The target is an RNA-binding S4 domain-containing protein from an Acholeplasmataceae bacterium, and the sequence used here may be just one domain of it. The binding site consists mostly of loops, where arginines and lysines lie beside acidic and hydrophobic residues.

Target sequence: MKTTINIDTAYIKLGQFLKYARITDDGAAAKRFLAENPVLVDGVPESRRGRKLYPGMEITVADGVYVIGKS

Starting nanobody: QVQLVESGGGLVQAGGSLRLSCAASGNIYDKDLVGWYRQTPGSQRELVATIIAAYLDSAGNTNYVDSVKGRFTISGDNAKNTVYLQMSSLKPEDTAVYYCNLDRVDADTDISTDYWGQGTQVTVSS

In silico complex, binder last:
């Protein structure tokens, strides 16, 4: 089951995404989360909070799949 | 520091095809995000296509703006440090300057850096 997370901006960074999707509480938690948990961006392992995510990209976190959408 | 140089633009009739190339002066890393953008006078630069560089040879897991889906294909050649945009079924509204982009994130600082080419003009006549 894919969850769509809509953004009003051109992109959202991975660290901001984790907070926005309520996977983490803040930016520092996002850094720790990425160090300890596998995350895929379009199927590629990603551990850097600064990765820009554009509409259409897929993020796999644990068993969940998220798609960045445009409002 | 990466330098990007686009080529392959030009004048083409509607319905025609062009292939744009983007040569990178240094290595493209597997986790880099590479893409093509386009811009018309008076407008902001528009994302056209992106791909995580690990997929350049296979053209897998690509992302396209809706207006070009089914007509444009992003790909690359890792041996040549080159990214391509194959454009088919061109329309006058595709007329723009096309820019190559490489978005690299520093693993230590988490800072992203965008590298841009100079742009190549594509003009589609009706």
């Amino acid at each position: 089951m894919k969850t769509t997370i809509n953004i009003d901006t051109a992109y959202i960074k991975l660290g901001q995404f984790l907070k926005y999707a309520r996977i983490t509480d803040d930016g520092a938690a996002a850094k720790r989360f990425l160090a300890e948990n596998p995350v895929l961006v379009d199927g590629v392992p990603e551990s850097r909070r600064g990765r820009k995510l554009y509409p259409g990209m897929e993020i796999t976190v644990a068993d969940g799949v998220y798609v960045i959408g445009k409002s | 520091q990466v330098q990007l140089v686009e080529s392959g633009g030009g004048l083409v009739q509607a319905g025609g095809s062009l292939r744009l190339s983007c040569a990178a002066s240094g290595n493209i890393y597997d986790k880099d995000l590479v893409g093509w953008y386009r811009q018309t006078p008076g407008s902001q630069r528009e994302l056209v296509a992106t791909i995580i560089a690990a997929y350049l040879d296979s053209a897998g897991n690509t992302n396209y703006v809706d207006s070009v889906k089914g007509r444009f294909t992003i790909s690359g050649d890792n041996a040549k440090n080159t990214v391509y945009l194959q454009m088919s079924s061109l329309k006058p509204e595709d007329t723009a300057v096309y820019y190559c982009n490489l978005d690299r994130v520093d693993a230590d600082t988490d800072i992203s850096t965008d590298y841009w080419g100079q742009g190549t003009q594509v003009t589609v006549s009706s």

Numbering runs sequentially along each chain and follows no antibody scheme. All structures and changes in binding described here come from computation, not experiment. Every edit is in the nanobody, and each mutant is built from and compared with the reference, the best design up to that point.

What does D110→Q in CDR3 do to the starting design?

Prediction: This mutant is expected to be a stronger binder, and it becomes the reference. D110 forms a salt bridge with the target's R49 and a hydrogen bond to its backbone. Glutamine gives up the charge but keeps the backbone bond, adds one to G50 and lies against R48 and R49. Its longer reach along the loop may make up for the salt bridge. Elsewhere, the binder's L33 meets the target's M57 and its S112 bonds to K52, while its Y55 loses a bond to the backbone of D42.

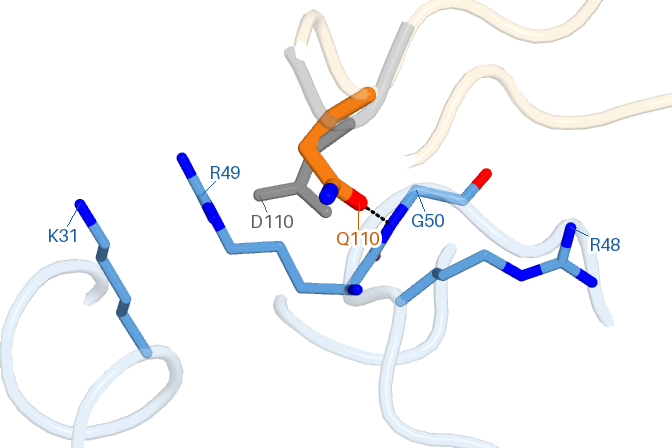
D110→Q beside the target's R48, R49 and G50, with the old side chain gray, the new one orange and target residues blue. Throughout, dashed lines are the polar contacts of just the one model drawn; some don't hold up in repeat predictions, and the text doesn't count them.

How does CDR3 respond to D103→S, V105→T and S112→A together?

Prediction: A large loss is predicted, so the reference stands. The mutant cannot be placed reliably on the target. In the reference, D103 forms a salt bridge with the target's R51, V105 nestles among R48, G50 and R51, and S112 hydrogen-bonds to K52. The edits remove a charge, make a nonpolar contact polar and delete a hydroxyl. Any of these could be costly.

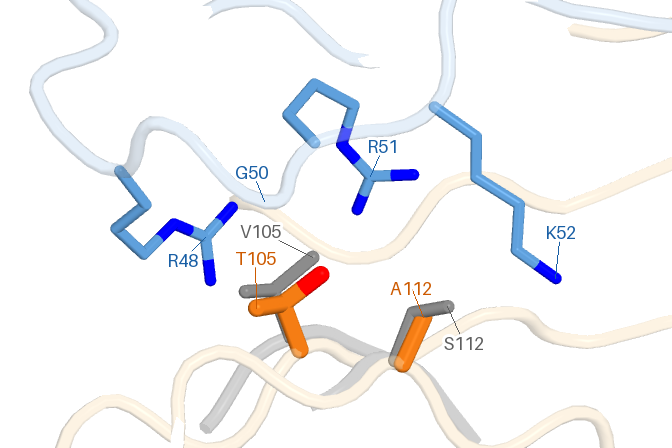
V105→T and S112→A laid onto the reference pose, near the target's R48, G50, R51 and K52.

What about D32→W in CDR1, with D103→E and V105→L in CDR3?

Prediction: The mutant is expected to be a much weaker binder and is dropped. No dependable binding mode emerges. All three original residues lie by the target's R51, D32 only brushing it. Glutamate keeps the charge and leucine stays hydrophobic, but every replacement is larger, so crowding around that arginine is a possible cause.

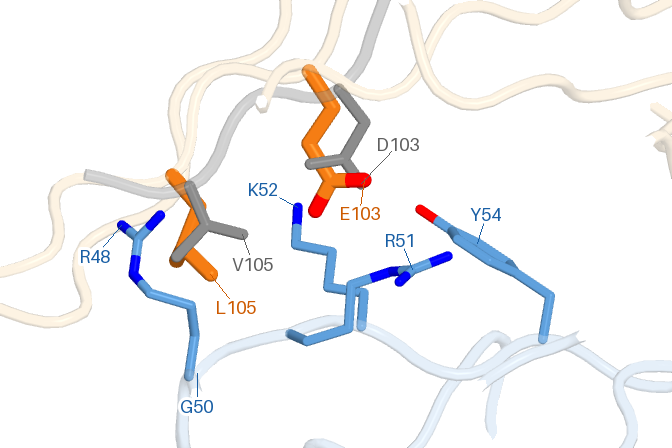
V105→L and D103→E with the target's R48, G50, R51, K52 and Y54.

What follows from K31→L in CDR1, I52→Y in CDR2 and Q110→D in CDR3?

Prediction: The result is a predicted gain, and all three edits enter the reference. The binder's K31 touches the target's V44 and bonds to the backbone of P45. Leucine gives up those contacts and rests against R48, while keeping the main-chain hydrogen bonds to R48 and R51. This also takes a positive charge away from a basic surface.

At binder position 52, isoleucine contacts only the target's V44, whereas tyrosine covers V41 as well and hydrogen-bonds to E46. The restored D110 pairs with R49 and the target's own K31, though S112 loses its bond to K52. Because the edits arrive together, the gain does not show that aspartate now beats glutamine.

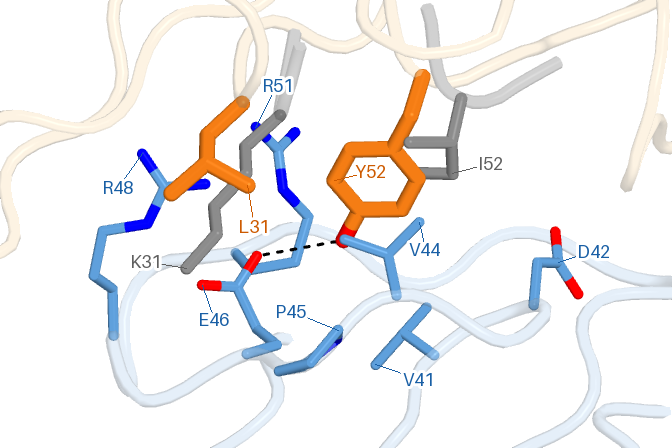
K31→L and I52→Y among the target's V41, V44, P45, E46, R48 and R51.

Where do L31→I and D32→G in CDR1, plus Y52→F in CDR2, lead?

Prediction: They bring a large predicted loss, and none is kept. The modelled complex is too uncertain to read contacts from. Branching close to the backbone at position 31 and a flexible glycine next door might disturb the main chain that bonds to the target's R48 and R51. Phenylalanine also lacks the hydroxyl that reaches E46.

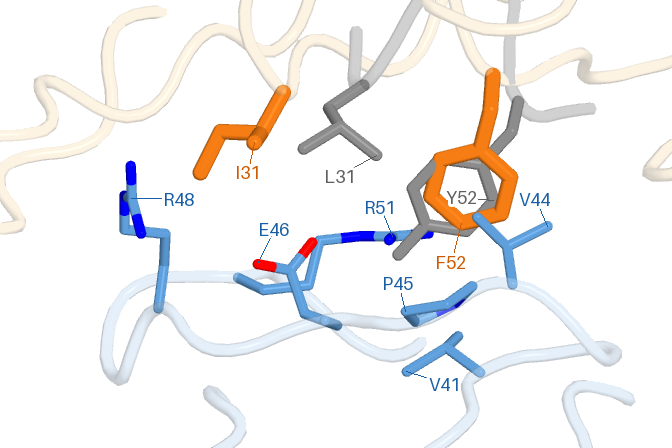
Y52→F and L31→I near the target's V41, V44, E46, R48 and R51.

And if Y52→F is combined with L31→N in CDR1 and D108→T in CDR3?

Prediction: This combination is expected to be a weaker binder, leaving the reference in place. Asparagine keeps the main-chain bond to the target's R51 but loses hold of R48. Phenylalanine touches more of the target, adding D42, R51 and M57, yet cannot bond to E46. D108 only grazes the target's K31, and threonine makes no lasting contact.

Other contacts shift too: the binder's Y55 and N63 gain bonds to D42, N63 leaves P55 and G56, and D103 loses a bond to the target's Y54. Wider contact around the ring does not appear to offset the combined losses.

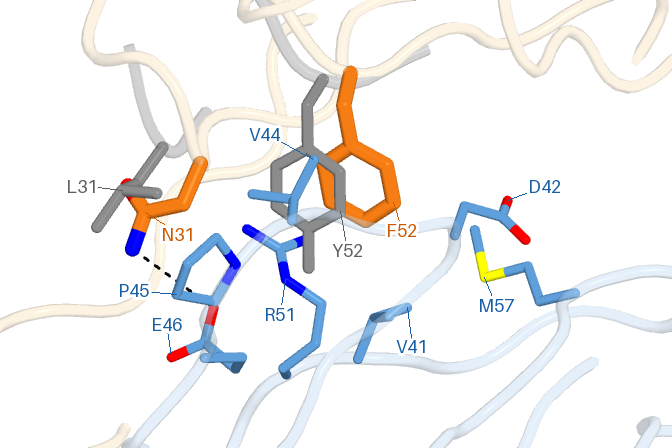
Y52→F and L31→N with the target's V41, D42, V44, E46, R51 and M57.

What is the effect of D103→Y, D110→Q and D114→W, all in CDR3?

Prediction: The predicted loss is large, and the mutant is set aside. It finds no credible position on the target. These aspartates form salt bridges with the target's R51, with K31 and R49, and with K52, respectively. Since D110→Q alone is favorable in the starting design, suspicion falls more on the bulky aromatics, or on removing so much negative charge at once.

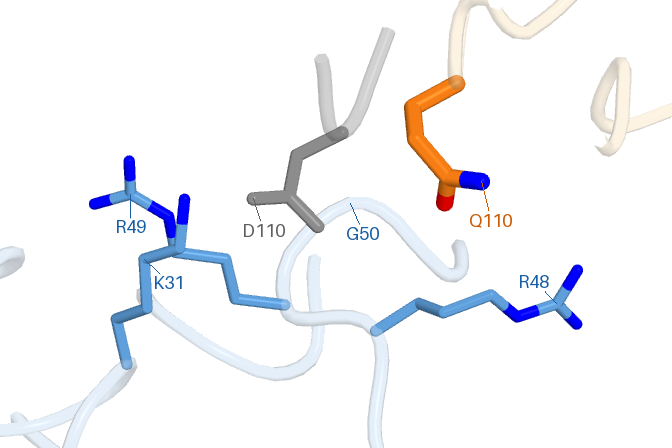
D110→Q laid onto the reference pose, beside the target's K31, R48, R49 and G50.

How does S112→T in CDR3 fare alone?

Prediction: Binding is expected to be essentially unchanged, and the reference keeps serine. S112 here only skims the target's K13, G50 and K52. Threonine's extra methyl group makes firmer contact with G50 and K52, but closer contact at this spot seems to add little.

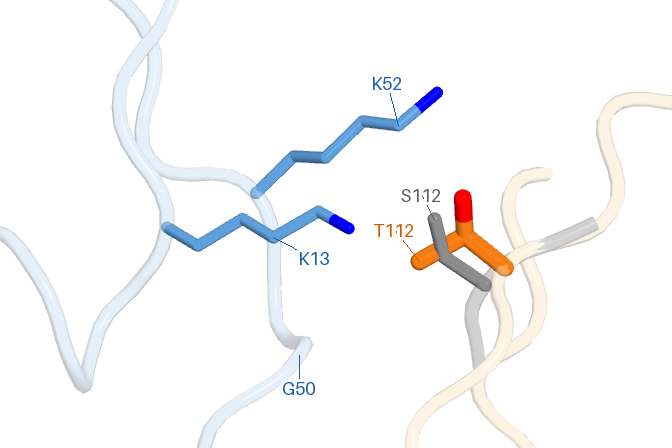
S112→T next to the target's K13, G50 and K52.

What comes of Y29→S in CDR1, with A54→V and Y55→H in CDR2?

Prediction: A gain is predicted, and the three edits are carried forward. Binder position 29 makes no persistent contact with either side chain, and the new V54 just reaches the target's V44. H55 lies against V44 as the tyrosine does, and adds a hydrogen bond to the backbone of D42. The binder's L33 also comes against R51. A smaller polar ring may suit the D42 turn, but no mutant tests that edit separately.

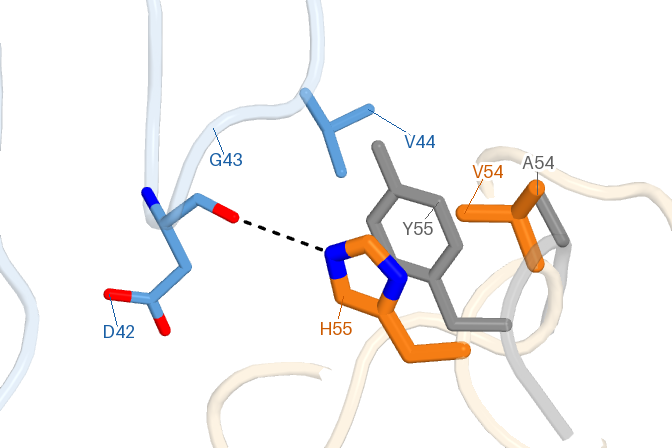
Y55→H and A54→V by the target's D42, G43 and V44.

What happens with L33→D in CDR1?

Prediction: A far weaker binder is expected, so leucine stays. The model gives no trustworthy complex. L33 sits against the target's R51, Y54 and M57, where an aromatic ring, a methionine and the stem of an arginine offer nonpolar surface. Even with that arginine nearby, aspartate probably pays heavily for shedding water there.

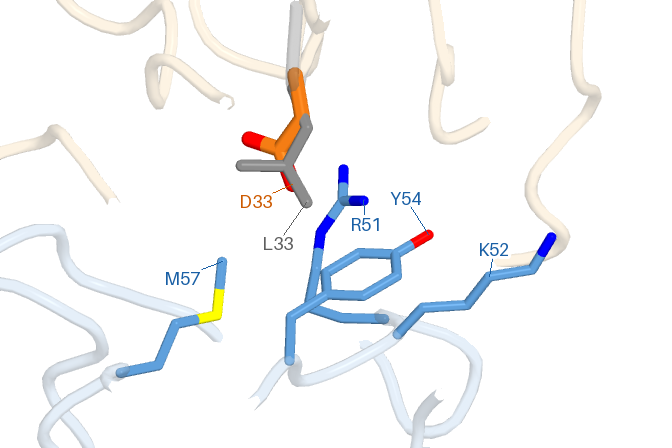
L33→D laid onto the reference pose, among the target's R51, Y54 and M57.

How does the design take D110→G in CDR3?

Prediction: It shows a predicted loss, and aspartate is retained. Glycine gives up the salt bridge, backbone bond and packing with the target's R49, leaving a faint touch on G50. The binder's Y52 gains a bond to R51 while L33 slips away from it. Together with the glutamine result, this suggests that position 110 benefits from a polar side chain that reaches R49, charged or not.

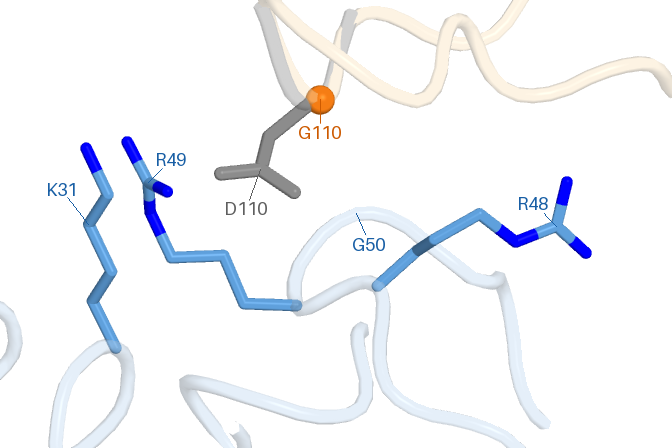
D110→G near the target's K31, R48, R49 and G50.

What does Y52→I, a return to the starting residue in CDR2, bring?

Prediction: The outcome is a large predicted loss, and tyrosine remains. Isoleucine still contacts the target's V41 and V44, but the hydrogen bond to E46 disappears. The binder's V54 moves closer to V44, and L33 loses contact with R51. This single edit isolates the value of tyrosine in the current reference. Its hydroxyl is a likely reason, consistent with the phenylalanine mutants, though the ring may matter too.

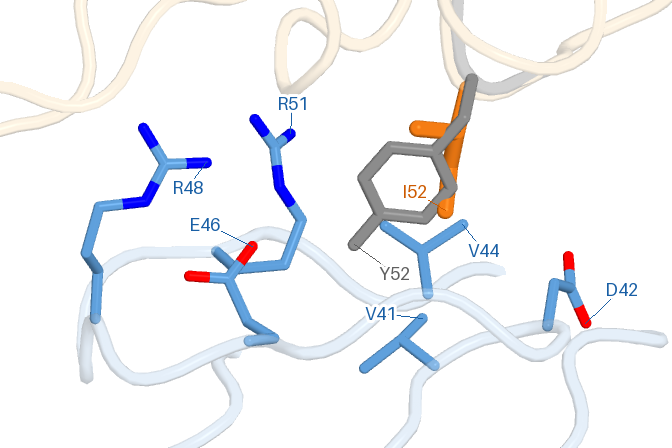
Y52→I with the target's V41, V44 and E46.

What about L33→I in CDR1?

Prediction: Isoleucine is expected to give a stronger binder, and this mutant becomes the reference. It touches the same target residues as leucine: R51, Y54 and M57. The binder's S112 settles against K52, while its Y37 loses a bond to Y54, N63 leaves M57, and D110 loses its bond to the backbone of R49. These contacts do not explain the gain. Isoleucine's shape may simply fit the nonpolar patch better.

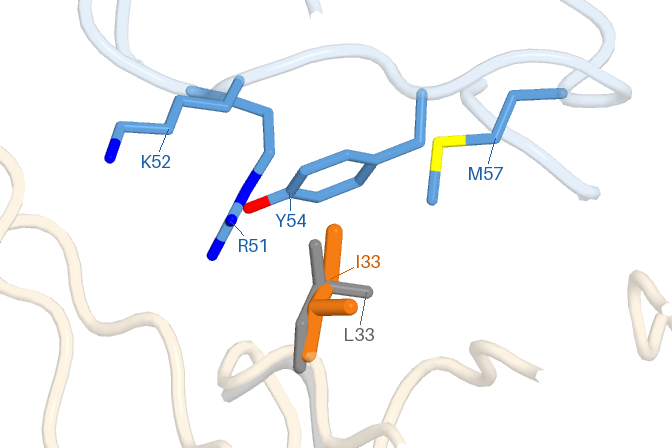
L33→I against the target's R51, Y54 and M57.

How do D32→E and I33→T in CDR1 fare alongside Y52→L in CDR2?

Prediction: Much weaker binding is expected, and the edits are discarded. The mutant's placement is unreliable. Threonine puts a hydroxyl into the patch formed by the target's R51, Y54 and M57, and leucine cannot bond to E46. Both fit the earlier losses at these positions. The effect of lengthening D32, at the fringe of R51, cannot be separated from theirs.

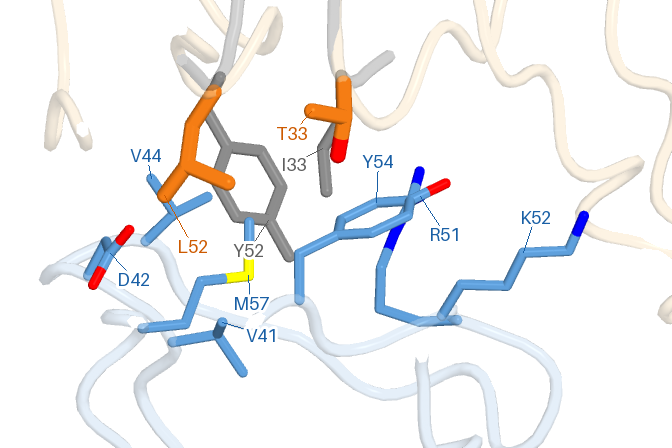
Y52→L and I33→T laid onto the reference pose, near the target's V41, V44, R51, Y54 and M57.

What results from I33→D in CDR1, with V105→I and S112→D in CDR3?

Prediction: This mutant carries a large predicted loss and is not adopted. No well-defined complex is obtained. Aspartate at binder position 33 is already damaging alone, so it may be enough to account for this. Little can be concluded about a larger residue at 105, by the target's R48, G50 and R51, or an acid at 112, by K52.

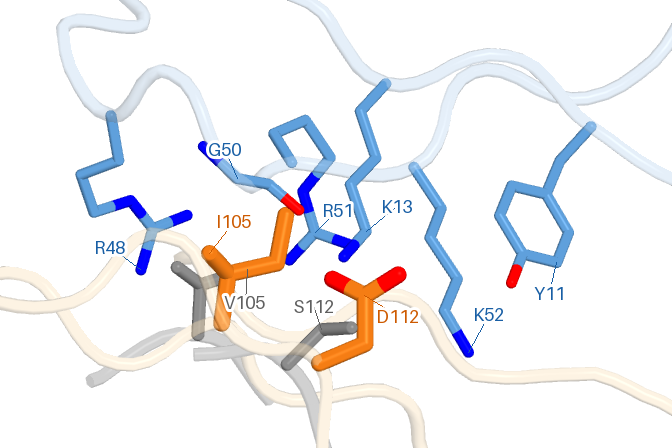
V105→I and S112→D laid onto the reference pose, near the target's R48, G50, R51 and K52.

What does D103→W in CDR3 do by itself?

Prediction: The mutant is expected to be a far weaker binder, and the reference holds. The model cannot settle on how it binds. D103 engages the target's R51 through both a salt bridge and its main chain, and hydrogen-bonds to Y54. Tryptophan removes the charge and adds considerable bulk. The mutants carrying serine, glutamate or tyrosine here also lose heavily, each alongside other edits, which suggests that both charge and short length matter.

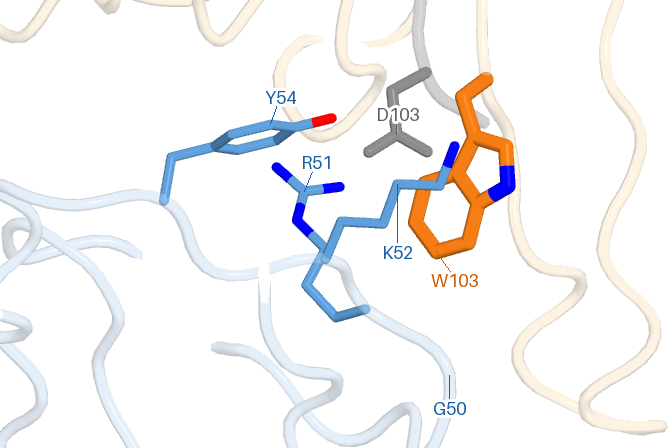
D103→W laid onto the reference pose, beside the target's G50, R51, K52 and Y54.

The best design overall is the L33→I mutant. Relative to the start it carries Y29→S, K31→L, L33→I, I52→Y, A54→V and Y55→H, with position 110 back at aspartate. It is expected to be a much stronger binder than the starting nanobody, and its interface is modelled with confidence.

Final nanobody: QVQLVESGGGLVQAGGSLRLSCAASGNISDLDIVGWYRQTPGSQRELVATIYAVHLDSAGNTNYVDSVKGRFTISGDNAKNTVYLQMSSLKPEDTAVYYCNLDRVDADTDISTDYWGQGTQVTVSS

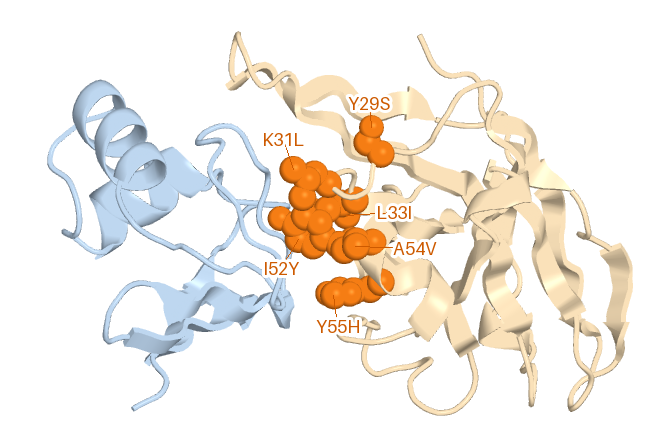
The whole final complex, with the target pale blue, the binder pale orange and side chains that differ from the start as orange spheres.

The predictions favor a binder that meets the target's basic loop with short acids: D103 at R51, a polar residue at 110 reaching R49 (aspartate in the final design), and D114 at K52, though D114 is never tested alone. The binder's L31 and V105 hold R48 through main-chain bonds and nonpolar contact. Position 33 calls for a hydrophobic side chain against the target's Y54, M57 and R51, with isoleucine the best tried. Position 52 favors tyrosine, which covers V41 and V44 while bonding to E46, and the binder's H55, N61 and N63 supply polar partners for D42. Position 112 accepts serine or threonine. The predictions argue against an acid at 33, a purely nonpolar residue at 52, a bulky aromatic at 103 and glycine at 110.